The target was a WYL domain-containing protein.

Target sequence: MPAPSRPLPRPFSYHWGNGRVVEEASYTGRHHEPAIQLLEYDDGEAAGSWSIRFCFYNKEGRFQRSPLVVSEDELEGLRATLAQTPRLRALLRRLVQED

Starting minibinder sequence: MSKKERKLRRFGRKQGRLVAAIDEQVEKGNAEAAKEILAEIKRQVAKIPPELDDEVRDELLAYYEDAFEEYDRVIKAIS

Structure prediction before any mutation:
């Protein structure tokens, strides 16, 4: 029986803004559960923007510290540098491309 | 919006003001002032309402644990 997923939407709070986690893709792996989440801000300095949070949960379902939270501007910066890393870019393309 | 979510938003706005203040003191090299602000940030985190859902609280506290370590490191660097 699949376990209940984490609630969506659910609130979050960072010092640069508040909002809700509105989407989550996750996979229960052998050692941990990697996740990619969409954070939408509606309050604070970041209001009206979004972030992608790359994170993971341990086997007990606990959120692990030091997630990578990528703002809209930071994602664009990373995108610009991926032109110099073709193997990495190809793998990331496979991650997001549907067939 | 729920009462729990409104409380979290008020907490977040207060932390935003405190972080702006500590960043200013760090930029000026005022280590003792920055330490005092960090202590206030920690006091406010200790007051996070217990009624928050476990998932929300867990994610929130993980962030502040990282933030506390980073500010400790930054303050030592300007001391």

Every structure and outcome here is a computer prediction, not something measured in a lab.

The first variant made the edit G16D in the binder's helix 1, and predicted affinity was much lower. G16 had only grazed the target's H15, and with aspartate the binder could no longer be placed reliably. There may have been too little room for a charged side chain.

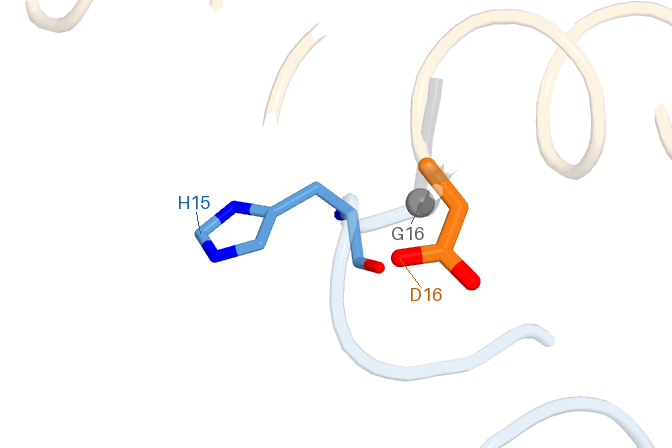
G16D beside the target's H15, with the old residue in gray, the new one in orange and the target in blue. The close-ups each come from a single predicted structure, whose polar contacts are dashed; some don't hold up in repeat predictions, and the text doesn't count them.

E5W, also in helix 1, was expected to hurt. E5 had rested against the target's P11 and formed a salt bridge with its R20. Tryptophan spread across target residues P9, R10, P11 and R20, but the broader contact apparently did not make up for the lost charge pair.

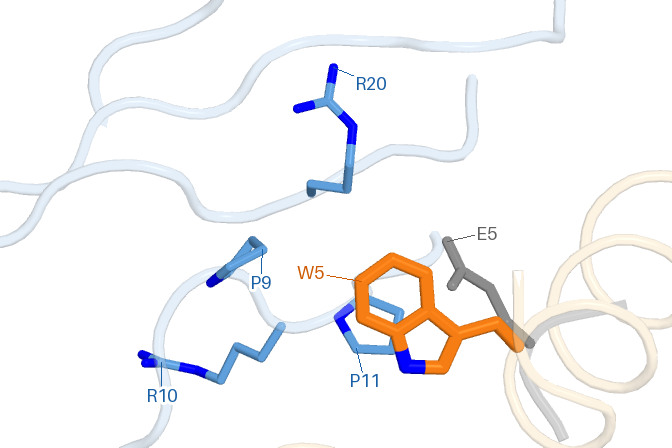
E5W with the target's P9, R10, P11 and R20.

Next came G12H, which was predicted to be very harmful. This helix 1 glycine had brushed the target's S13 and N18, and histidine left no convincing complex. As at position 16, a tiny residue probably let the helix lie close to the target.

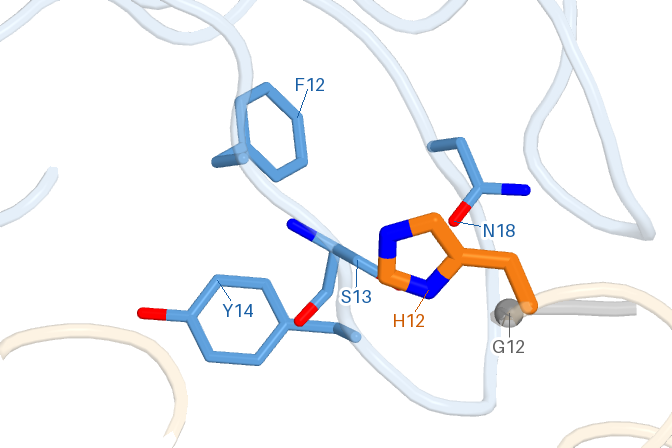
G12H, laid onto the earlier design's pose, near the target's F12, S13, Y14 and N18.

With R9N, predicted affinity was lower. The binder's R9 had formed a salt bridge with the target's D42, though it also sat near the like charge of R20. The shorter, neutral asparagine scarcely reached target residues N18, D42 and D43, so the lost attraction seemed to outweigh any relief from repulsion.

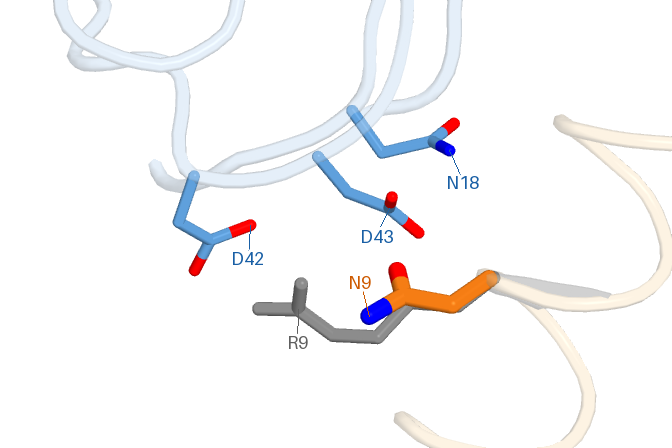
R9N facing the target's N18, D42 and D43.

Pairing L8M with R9A was expected to hurt badly. L8 had packed against the target's P11 and S13, while R9 had supplied the salt bridge to D42, which alanine cannot make. No reliable binding arrangement emerged, and this variant alone could not separate the two edits.

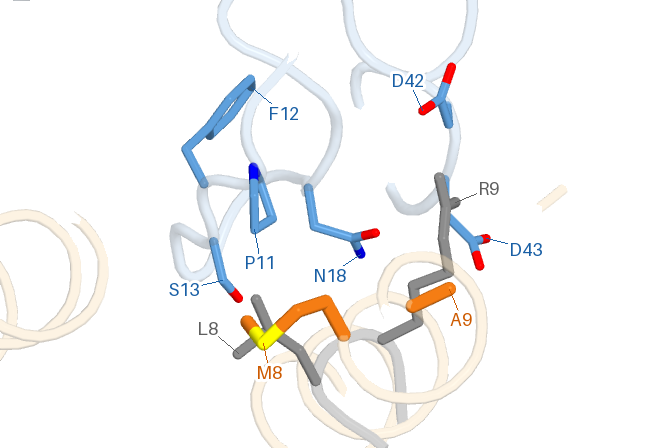
L8M and R9A among the target's P11, S13, N18 and D42.

In helix 3, D58I and E65Q together gave much lower predicted affinity. D58 had lightly touched the target's R62 and F63, and E65 had leaned on its R65. Removing two negative charges near arginines may explain why the complex became uncertain, though neither edit was tried alone.

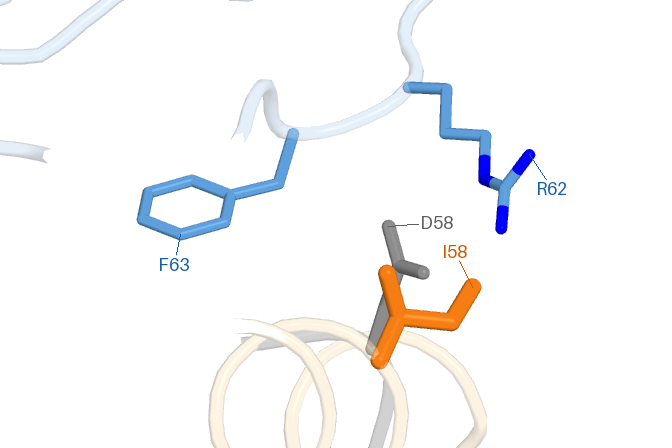
D58I next to the target's R62 and F63.

The combination of V19W and E65F was predicted to be strongly harmful. V19 in helix 1 had sat against the target's H15, and E65 against its R65. The variant had no dependable placement, perhaps because one or both aromatic rings were too bulky.

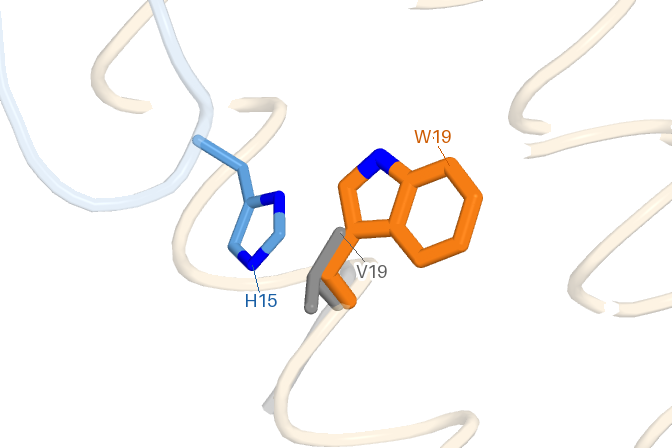
V19W beside the target's H15.

L8M on its own lowered predicted affinity. Methionine kept leucine's contacts with the target's P11 and S13 and added F12, so the contacts did not explain the drop. Branched, less flexible leucine may simply have fitted better. The loss was smaller than with both L8M and R9A, suggesting that R9A had added harm of its own.

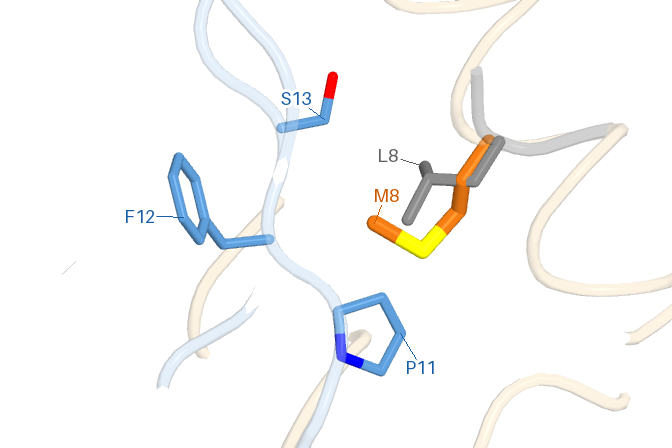
L8M against the target's P11, F12 and S13.

A variant with E65P and E69R was expected to hurt. Both glutamates had engaged the target's R65, E65 by packing and E69 through a salt bridge. Proline made no lasting contact, arginine set positive against positive, and the binder's D66 lost some of its hold on the target's R65 and S66. Repulsion, proline's tendency to disrupt helices, or both could have been responsible.

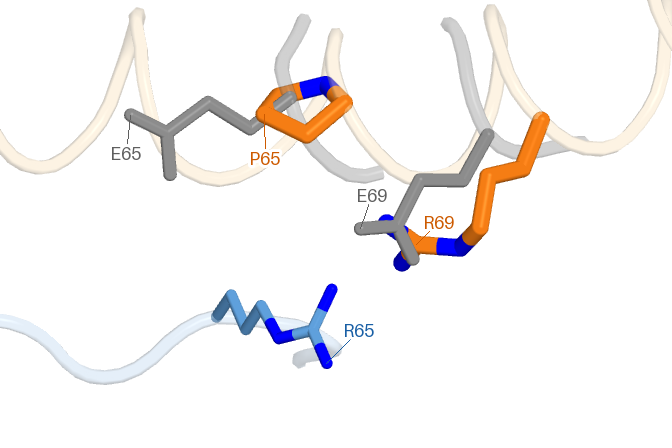
E65P and E69R around the target's R65.

R9Y and E36K came together, and predicted affinity was higher. In place of arginine's salt bridge, Y9 packed against the target's N18, G19 and D42. It hydrogen-bonded to D42 and the G19 backbone, made a backbone hydrogen bond with N18, and carried no charge to repel R20. Position 36, in helix 2, had no stable target contact before or after, making tyrosine the likelier cause, though it was not isolated. Both edits were kept, and this variant replaced the starting design as the current lead.

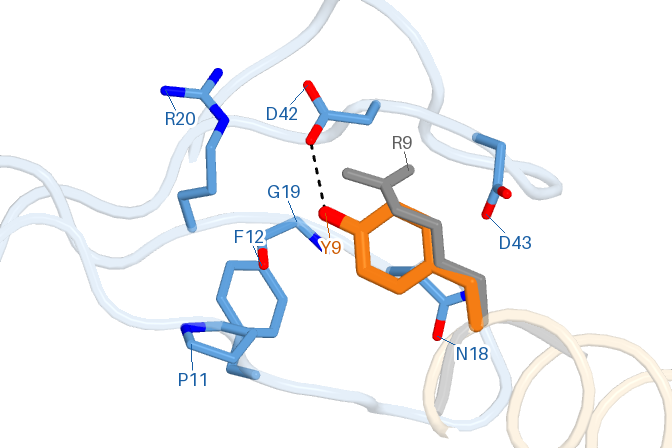
R9Y with the target's N18, G19, R20 and D42.

E55D, in helix 3 of the current lead, was predicted to be harmless, with affinity about unchanged. E55 had lain against R6 and P7 in a target loop, and the shorter aspartate reached only R6. The P7 contact seemed to matter little, and the edit was not kept.

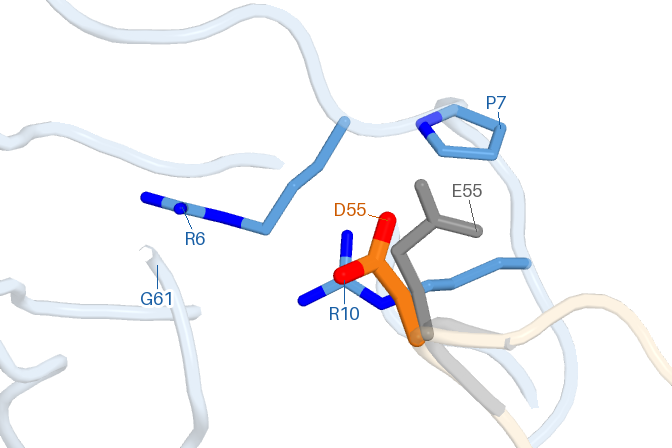
E55D near the target's R6, P7 and R10.

Predicted affinity was much lower with E59Q. In helix 3, E59 had formed salt bridges with the target's R10 and R53, hydrogen-bonded to Y57 and touched F63. Glutamine stayed on F63 but traded the other partners for Y14 and the S13 backbone. The binder's E55 shifted toward R10 and Y57 without restoring the loss. Since glutamine is nearly the same size as glutamate, the charge was probably what counted.

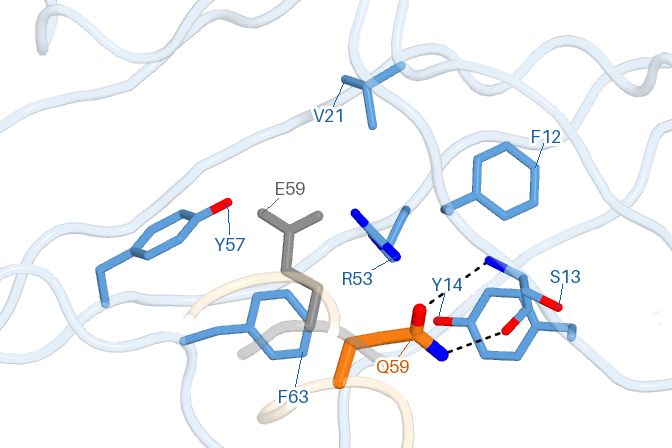
E59Q among the target's S13, Y14, R53, Y57 and F63.

Y9H was expected to hurt relative to the current lead. Histidine preserved the contacts with the target's N18 but gave up those with G19 and D42. A ring alone was evidently not enough, and tyrosine's length and hydroxyl likely let it span this patch.

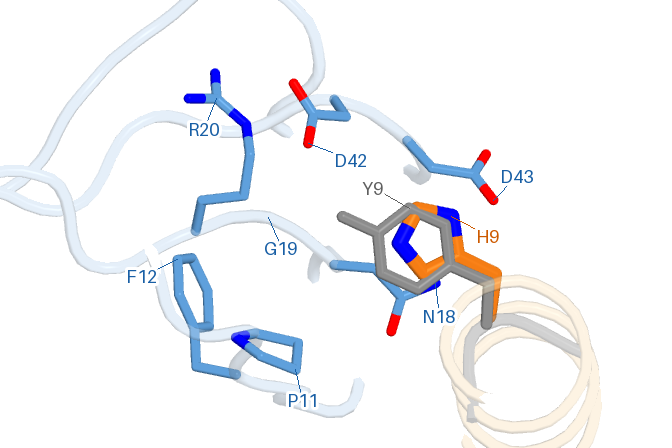
Y9H facing the target's N18, G19 and D42.

Together, E5K and L8D were predicted to be very harmful. Both original residues had packed against the target's P11, with L8 also on S13, and the variant yielded no trustworthy complex. Aspartate is costly to bury, and lysine may have been repelled by the target's R20, but their shares of the loss were unknown.

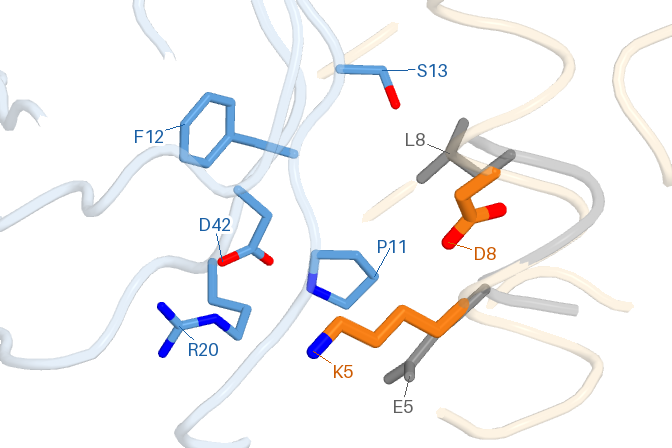
E5K and L8D near the target's P11, S13 and R20.

Y63H, in helix 3, gave higher predicted affinity and was carried into the current lead. Y63 had packed against the target's Y14 and W16 and hydrogen-bonded to H15. Histidine kept that packing, settled against H15 and hydrogen-bonded to its backbone, while the binder's Y64 also reached H15. The smaller ring may have allowed a snugger fit.

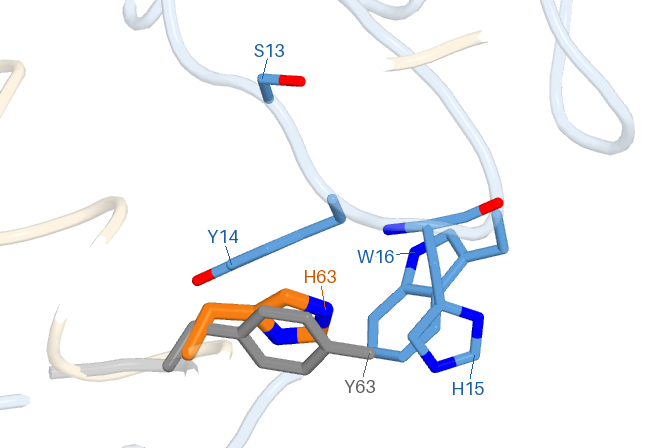
Y63H with the target's Y14, H15 and W16.

One turn along the helix, A67V was expected to help, and it too joined the current lead. Alanine had made no consistent target contact, and valine only skimmed the target's H15. Meanwhile, the binder's Y64 left H15 and its E65 lost a salt bridge with the target's R65. These contacts did not account for the gain, though valine might have improved local packing.

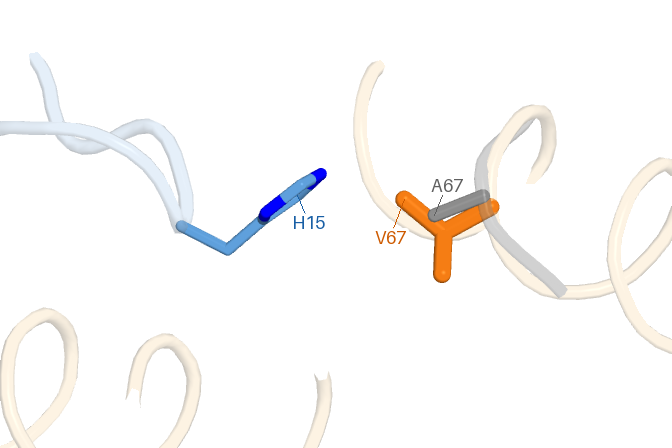
A67V near the target's H15.

E65I left predicted affinity about the same and was not adopted. Isoleucine rested against the target's R65 as glutamate had, although the binder's D66 stopped packing there. In this design, position 65 did not appear to need a negative charge.

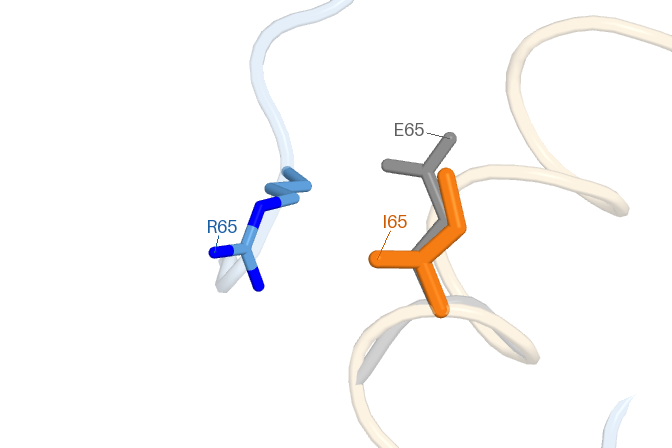
E65I beside the target's R65.

The best design overall carried R9Y, E36K, Y63H and A67V. Its predicted affinity was much higher than the starting design's, and its interface was modelled with confidence.

Final sequence: MSKKERKLYRFGRKQGRLVAAIDEQVEKGNAEAAKKILAEIKRQVAKIPPELDDEVRDELLAHYEDVFEEYDRVIKAIS

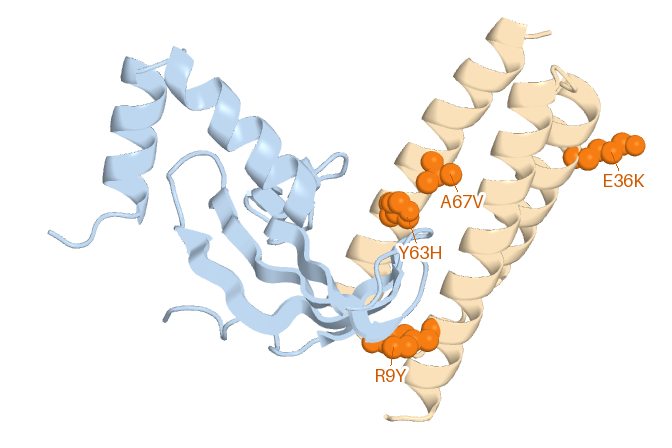
The final complex, with the target in pale blue, the binder in pale orange and side chains that differ from the start as orange spheres.

For this target, the predictions favored a binder that made contact through helices 1 and 3. In helix 1, they preferred E5 and L8 against the target's P11, and at position 9 a tyrosine that could pack and hydrogen-bond across the target's N18, G19 and D42. The binder's R13 paired with the target's D43, its V19 rested on H15, and positions 12 and 16 did best left as glycine.

In helix 3, the predictions favored acidic side chains facing the target's arginines. The clearest case was E59 with R10 and R53, while D58 paired with R62, and D66 and E69 with R65. They also preferred histidine at binder position 63, against the target's Y14 and W16, and valine at 67. Position 55 tolerated aspartate, and 65 tolerated isoleucine.

The changes to avoid, by these predictions, were crowding the two glycines, neutralizing E59, putting a shorter residue at position 9, and replacing E5 or L8 merely to touch more of the target. Paired edits also cautioned, less directly, against burying a charge at position 8, adding large rings at 19 and 65, putting proline in helix 3, or placing positive charges beside the target's arginines.